Engineer: An arginine on the target's surface meets a binder tryptophan, a leucine and two glutamates. The target is a Toll/interleukin-1 receptor domain-containing protein from a Verrucomicrobiota bacterium.

Target sequence: MKVYISHAWQDAALCSVLAKGLQGEGLQVWLPQYEIYPGDNWAEKVAQALNESAAMVLLLTPAALNSPNVQWELGFALGNIAYEHRVISVLVGSEEKVPLAGLPGVLRRLPFIRIAGAAEIEQAVQHICHSLAAAA

Starting minibinder, our first template: FPVHDRLWDEAIRLVRAMRGDPSISPDAQLEIARRYLEAFGGTTPEDRRRARHTAELVVRLAIEEVAS

The two are predicted to dock like this:
Amino acid sequence: MKVYISHAWQDAALCSVLAKGLQGEGLQVWLPQYEIYPGDNWAEKVAQALNESAAMVLLLTPAALNSPNVQWELGFALGNIAYEHRVISVLVGSEEKVPLAGLPGVLRRLPFIRIAGAAEIEQAVQHICHSLAAAA
Amino acid sequence: FPVHDRLWDEAIRLVRAMRGDPSISPDAQLEIARRYLEAFGGTTPEDRRRARHTAELVVRLAIEEVAS
């Protein structure tokens, strides 16, 4: 199963840590640093990755909550039948920084986990794998 | 996420207006689909299918939310 991690550009390093963890569990994860080369159209490569993926993980930091790209990518995943509602949120930070009440209500009804940061990435990996297995 | 917040609030409002009448759910789905399409500017048949798929999910989850 191929997974797309929607994230703010500021969180690229955290995204890479999460992606490595998911890959260690046998998931395919699209990463822009391995897939986009000089001269490529970034938007076309992202669109291709979104179309090839069958699940989305939202890496929700304070930066991600203000990202128009993350908002648009969420809309893509919710409308894509191939995802079969496999949209999982990873809230990164304290309740004060990333309040659950500040998330769209649809995400509160879909799987989520809160972690403090990269040190707890394995907890997020296990939650994601469990959520994807239950949806299958 | 202002677009998704607005769509969720509207779905909750429409589901509460249903007052347990399941025959209203398709009307609620259609209205949310129209608002989704307007928010994302879609014009193609694929855009309409995506909007309807999103609306189906959002209304279903709103029904569960109101029932809980």
């Amino acid at each position: 199963m191929k997974v797309y991690i929607s994230h703010a550009w500021q969180d690229a390093a955290l995204c890479s840590v999460l992606a490595k963890g998911l890959q260690g569990e046998g998931l395919q994860v699209w990463l822009p640093q391995y897939e986009i080369y000089p001269g490529d159209n970034w938007a076309e490569k992202v669109a291709q990755a979104l179309n090839e993926s069958a699940a989305m993980v939202l890496l929700l930091t304070p930066a991600a909550l203000n990202s128009p790209n993350v908002q648009w990518e969420l809309g893509f995943a919710l409308g894509n039948i191939a995802y079969e509602h496999r949209v999982i949120s990873v809230l990164v930070g304290s309740e004060e920084k990333v309040p659950l009440a500040g998330l769209p209500g649809v995400l509160r009804r879909l799987p989520f986990i809160r972690i403090a940061g990269a040190a707890e990435i394995e907890q997020a990996v296990q939650h994601i794998c469990h959520s994807l297995a239950a949806a299958a | 996420f202002p677009v998704h917040d607005r769509l969720w609030d509207e779905a909750i409002r429409l589901v509460r207006a249903m007052r347990g009448d399941p025959s209203i759910s398709p009307d609620a789905q259609l209205e949310i689909a129209r608002r989704y399409l307007e928010a994302f500017g879609g014009t193609t048949p694929e855009d309409r299918r995506r909007a309807r798929h999103t609306a189906e999910l959002v209304v279903r989850l709103a029904i569960e939310e109101v029932a809980s």

Analyst: That arginine is the target's R109. All the structures and binding changes here are computed, not measured.

Engineer: What does the mutation R50H do, in the binder's third helix?

Analyst: Predicted binding is essentially unchanged, so the template stays. Histidine lies against target F76 and G79 just as arginine does, suggesting that this contact doesn't need a full positive charge.

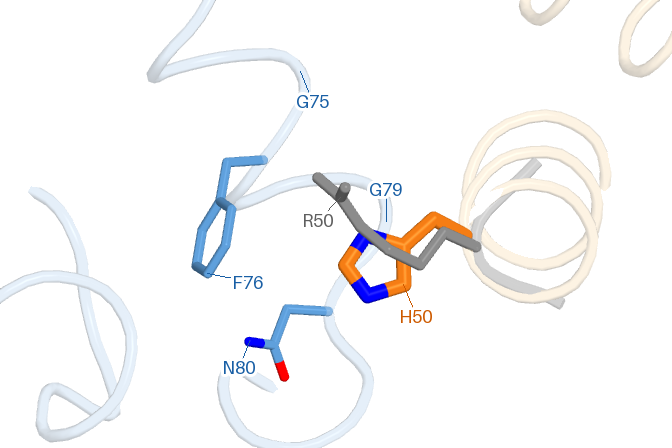
R50H beside target F76 and G79, with the old side chain gray, the new one orange and target residues blue. Here and below, any dashes link polar atoms that lie close in one sampled model; the text goes by what most predictions agree on, which may be fewer bonds.

Engineer: And F40L, in the second helix?

Analyst: It is predicted to impair binding, and R50 and F40 both remain. The phenylalanine rests on target W72, while the variant has no reliable pose. Leucine may be too small to replace that contact between aromatic rings.

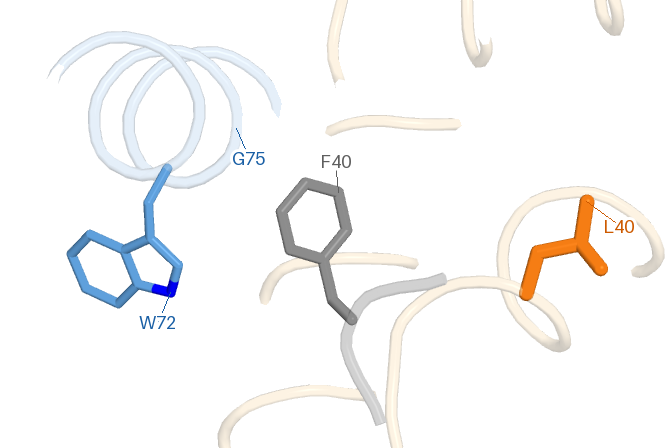
F40L overlaid on the template's pose, near target W72 and G75.

Engineer: What about H4S+H53Q+L61Y?

Analyst: Modelled binding is greatly impaired. In the template, H4 hydrogen-bonds to the backbone of target Q71 and touches L74 and P104. Binder H53 meets target G79, I81 and H85, and binder L61 meets R109 and L110. Serine probably lacks histidine's reach, but the variant's placement is uncertain and any of the mutations could be responsible.

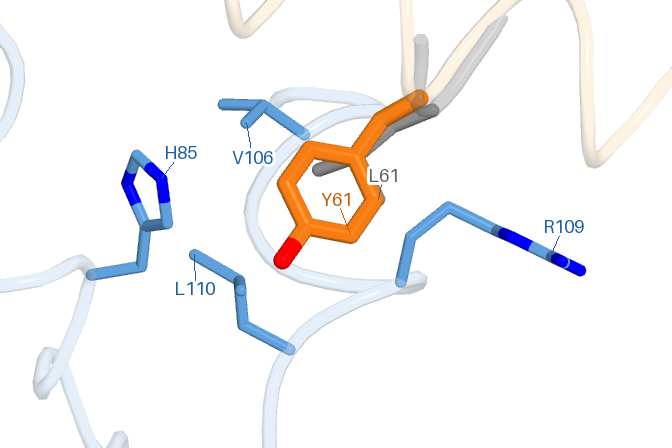
L61Y overlaid on the template's pose, near target H85, V106, R109 and L110.

Engineer: How does P2D+F40M+E64P fare?

Analyst: It is predicted to impair binding severely, with no dependable pose. Binder P2 only grazes target Q71, but the other mutations remove the ring against W72 and a salt bridge to R109. Proline could also disrupt the third helix.

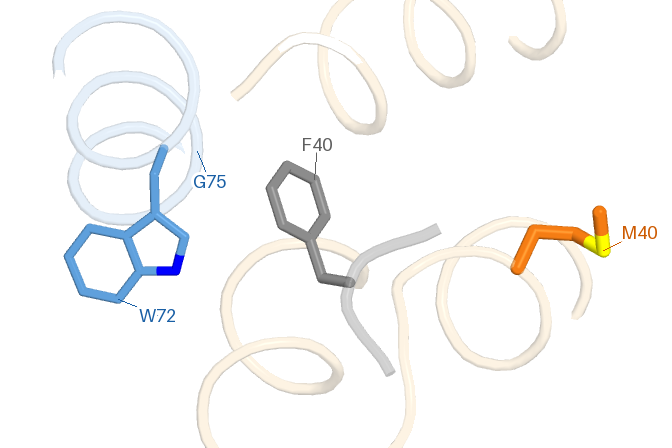
F40M overlaid on the template's pose, near target W72 and G75.

Engineer: Take H4L+W8I+L61A.

Analyst: Expected binding drops steeply. Leucine cannot make H4's side-chain hydrogen bond. Binder W8 spreads across target G105, V106 and R109, and both isoleucine there and alanine at 61 offer less surface. These are plausible costs, though no trustworthy pose confirms them.

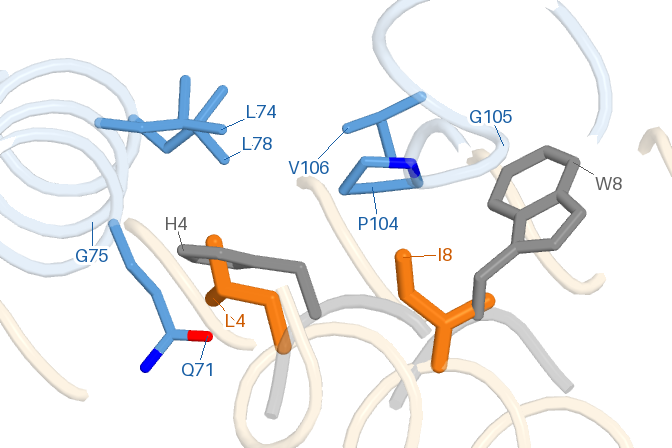
H4L+W8I near target Q71, L74, P104, G105 and V106.

Engineer: And H4F+F40W+E65V?

Analyst: It is predicted to impair binding heavily, and its position is unresolved. Phenylalanine keeps a ring at 4 without the hydrogen-bonding nitrogens, tryptophan adds bulk beside target W72, and valine cannot form E65's salt bridge to target R109. Their effects can't be separated.

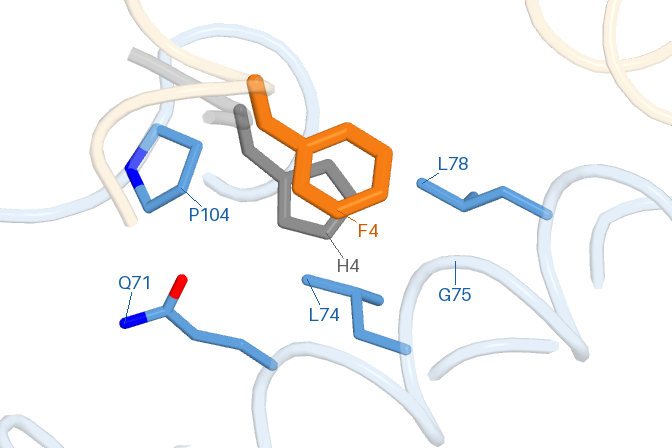
H4F near target Q71, L74, G75, L78 and P104.

Engineer: What happens with W8Q+R50W+R60S?

Analyst: A large impairment of binding is predicted, again without a credible pose. Glutamine replaces a broad ring with a polar group, tryptophan may crowd target F76 and G79, and serine is probably too short for R60's hydrogen bond to target H85.

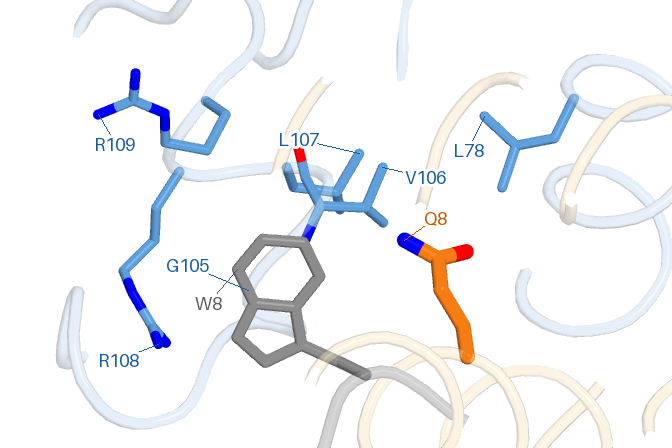
W8Q overlaid on the template's pose, near target G105, V106 and R109.

Engineer: And H4Y+R50L+L61A?

Analyst: Computed binding is greatly impaired, so we keep the starting template. Tyrosine's hydroxyl may extend too far to copy H4's bond to target Q71, leucine shortens the reach toward F76, and alanine offers R109 little surface. With no reliable pose, these remain guesses.

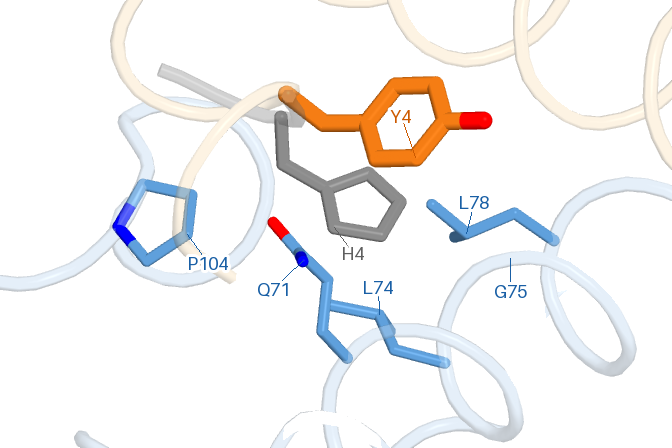
H4Y overlaid on the template's pose, near target Q71, L74 and P104.

Engineer: What about F1L, at the binder's N-terminus?

Analyst: It is predicted to improve binding greatly and becomes the template. Leucine keeps phenylalanine's contacts with target L65, V70, Q71 and P104, gives up L60 and L74, and adds a backbone hydrogen bond to L65. Binder D5 now reaches P104 and F40 reaches Q71, though L61 loses L110. The smaller side chain may let this end settle better.

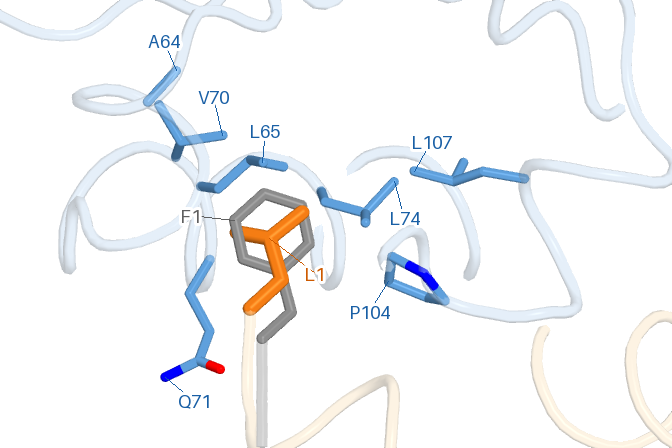
F1L among target L65, V70, Q71, L74 and P104.

Engineer: What does H53R do on that template?

Analyst: Predicted binding improves, and the mutation carries forward. Arginine keeps histidine's contacts with target G79 and I81 and adds a hydrogen bond to the G79 backbone, plausibly through its longer reach. Binder L61 also regains target L110.

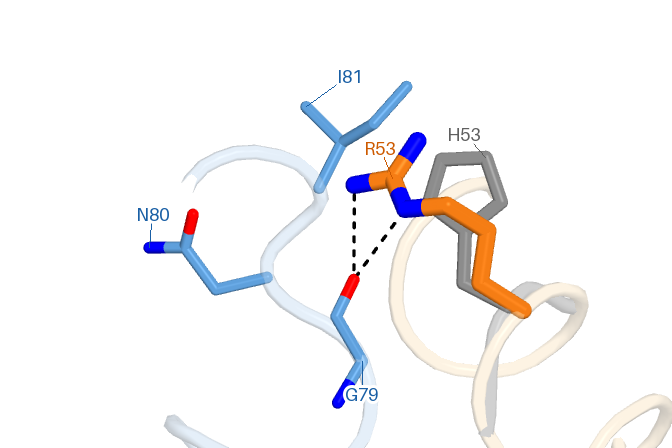
H53R beside target G79, N80 and I81.

Engineer: And P2E+Q29E+T54F?

Analyst: The trio is predicted to improve binding, and all three join the template. Binder E2 makes a backbone hydrogen bond to target Q71, which proline only touched. Position 29 has no lasting target contact either way. F54 keeps threonine's contact with target L78 and trades its hydrogen bond to G79 for cover over G75, where the missing side chain probably leaves room for a ring.

Binder H4 gains a hydrogen bond to the G75 backbone and L57 reaches L78, while R53 loses its hydrogen bond, L61 leaves L110 and E65 stops nestling against R109. No single mutation can take the credit.

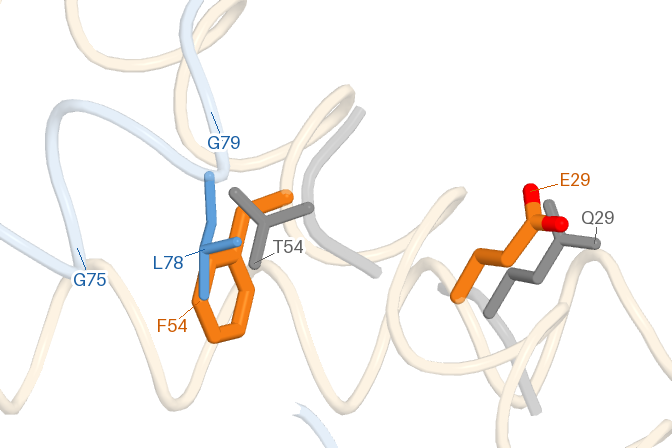
T54F+Q29E, shown with target G75, L78 and G79.

Engineer: How about H4L+F54D+L61M?

Analyst: Binding is predicted to be sharply impaired, with no convincing pose, so the template stands. Leucine forfeits H4's hydrogen bonds to target Q71 and G75, and aspartate brings charge to greasy L78. Methionine beside R109 looks milder, but its share is unknown.

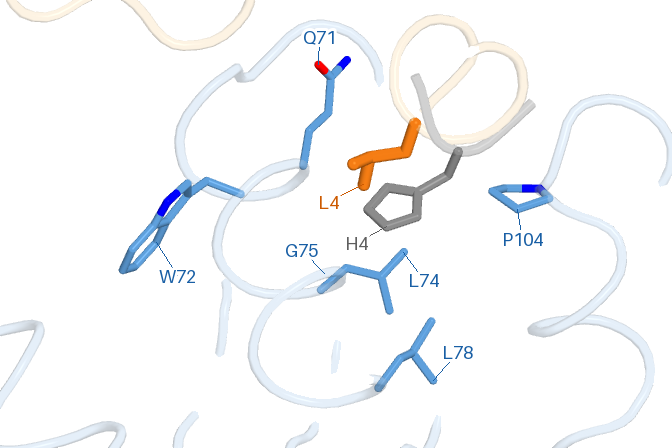
H4L near target Q71, L74, G75 and P104.

Engineer: What if L1F restores the phenylalanine?

Analyst: That is predicted to impair binding, so leucine stays. The ring regains target L60 and L74 and keeps the backbone bond to L65, so that bond alone can't explain leucine's advantage. Binder D5 loses target P104, hinting that the ring shifts its neighbours.

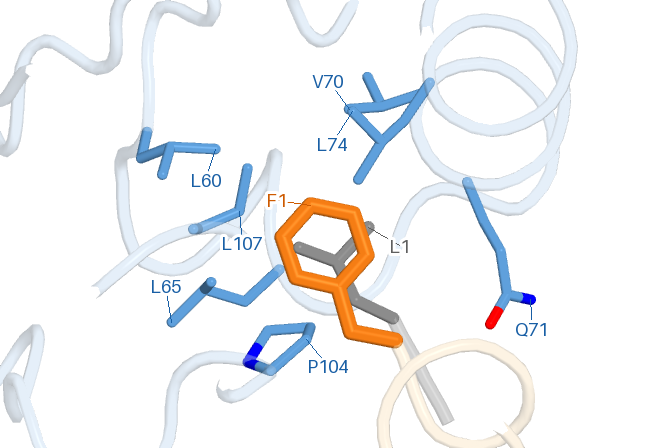
L1F among target L60, L65, V70, Q71, L74 and P104.

Engineer: And the charge reversal R60E?

Analyst: Modelled binding stays about level, and the template keeps arginine. The hydrogen bond to target H85 disappears, while binder E65 settles against R109. That hydrogen bond seems dispensable.

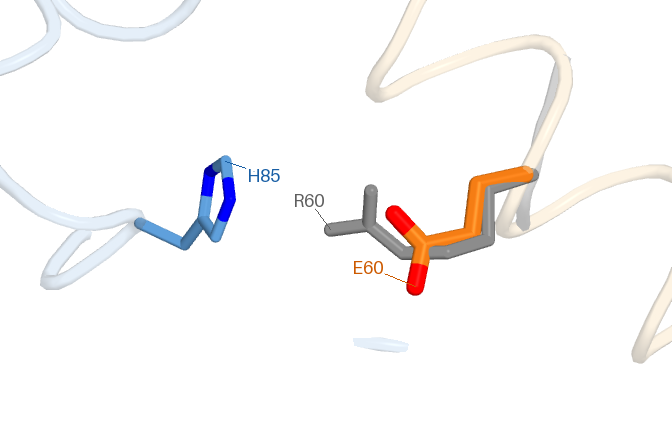
R60E near target H85.

Engineer: What about L1F+R60E+E64D?

Analyst: Together they are predicted to impair binding greatly. F1 adds target L60 and L107, E60 loses H85, and the shorter D64 only brushes R109, losing the salt bridge. Binder H4 and F40 also lose their links to G75, and D5 leaves P104. The drop exceeds that of L1F or R60E alone, which casts suspicion on E64D without isolating it.

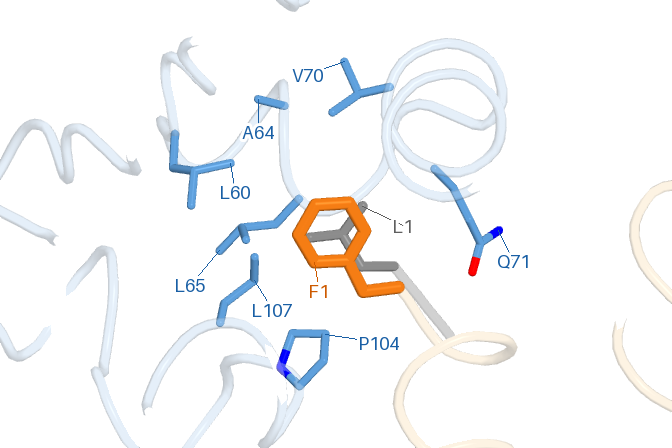
L1F among target L60, L65, V70, Q71, P104 and L107.

Engineer: And Y36L+R50N+F54L?

Analyst: The prediction is a major impairment of binding. L36 loses tyrosine's contact and hydrogen bond with target G75. N50 keeps G79 but loses F76, and L54 keeps L78 but loses G75. Binder L1 also slips off Q71. The smaller side chains seem to leave this target helix poorly covered.

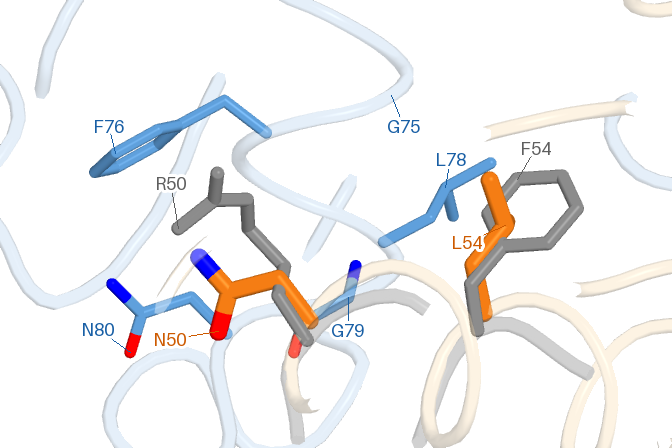
F54L+R50N near target G75, F76, L78 and G79.

Engineer: Which design is best overall?

Analyst: The template carrying F1L+P2E+Q29E+H53R+T54F. It is predicted to bind far better than the start, with a confidently modelled interface.

Final sequence: LEVHDRLWDEAIRLVRAMRGDPSISPDAELEIARRYLEAFGGTTPEDRRRARRFAELVVRLAIEEVAS

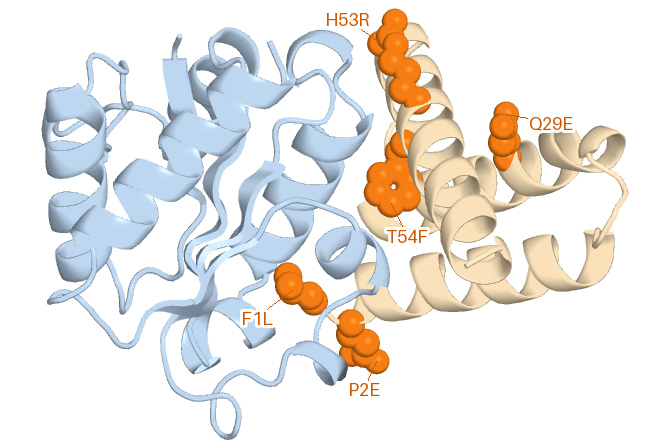
The final complex, target pale blue and binder pale orange, with side chains that differ from the start as orange spheres.

Engineer: So what does this target want from a binder?

Analyst: The predictions favor leucine over phenylalanine at binder position 1, against target L65, V70 and P104. They favor phenylalanine at 40 against W72, and arginine at 53 beside G79 and I81.

Evidence from combined mutations also points to histidine at 4 for the Q71 and G75 backbone, aromatic rings at 36 and 54 over G75, and tryptophan at 8, leucine at 61 and glutamates at 64 and 65 around R109. Position 50 tolerates histidine, and 60 tolerates glutamate.

Avoid shrinking the aromatic contacts, removing H4's hydrogen bonding, or disturbing the acids facing R109. Every variant that does so has weaker predicted binding, though most change several positions at once.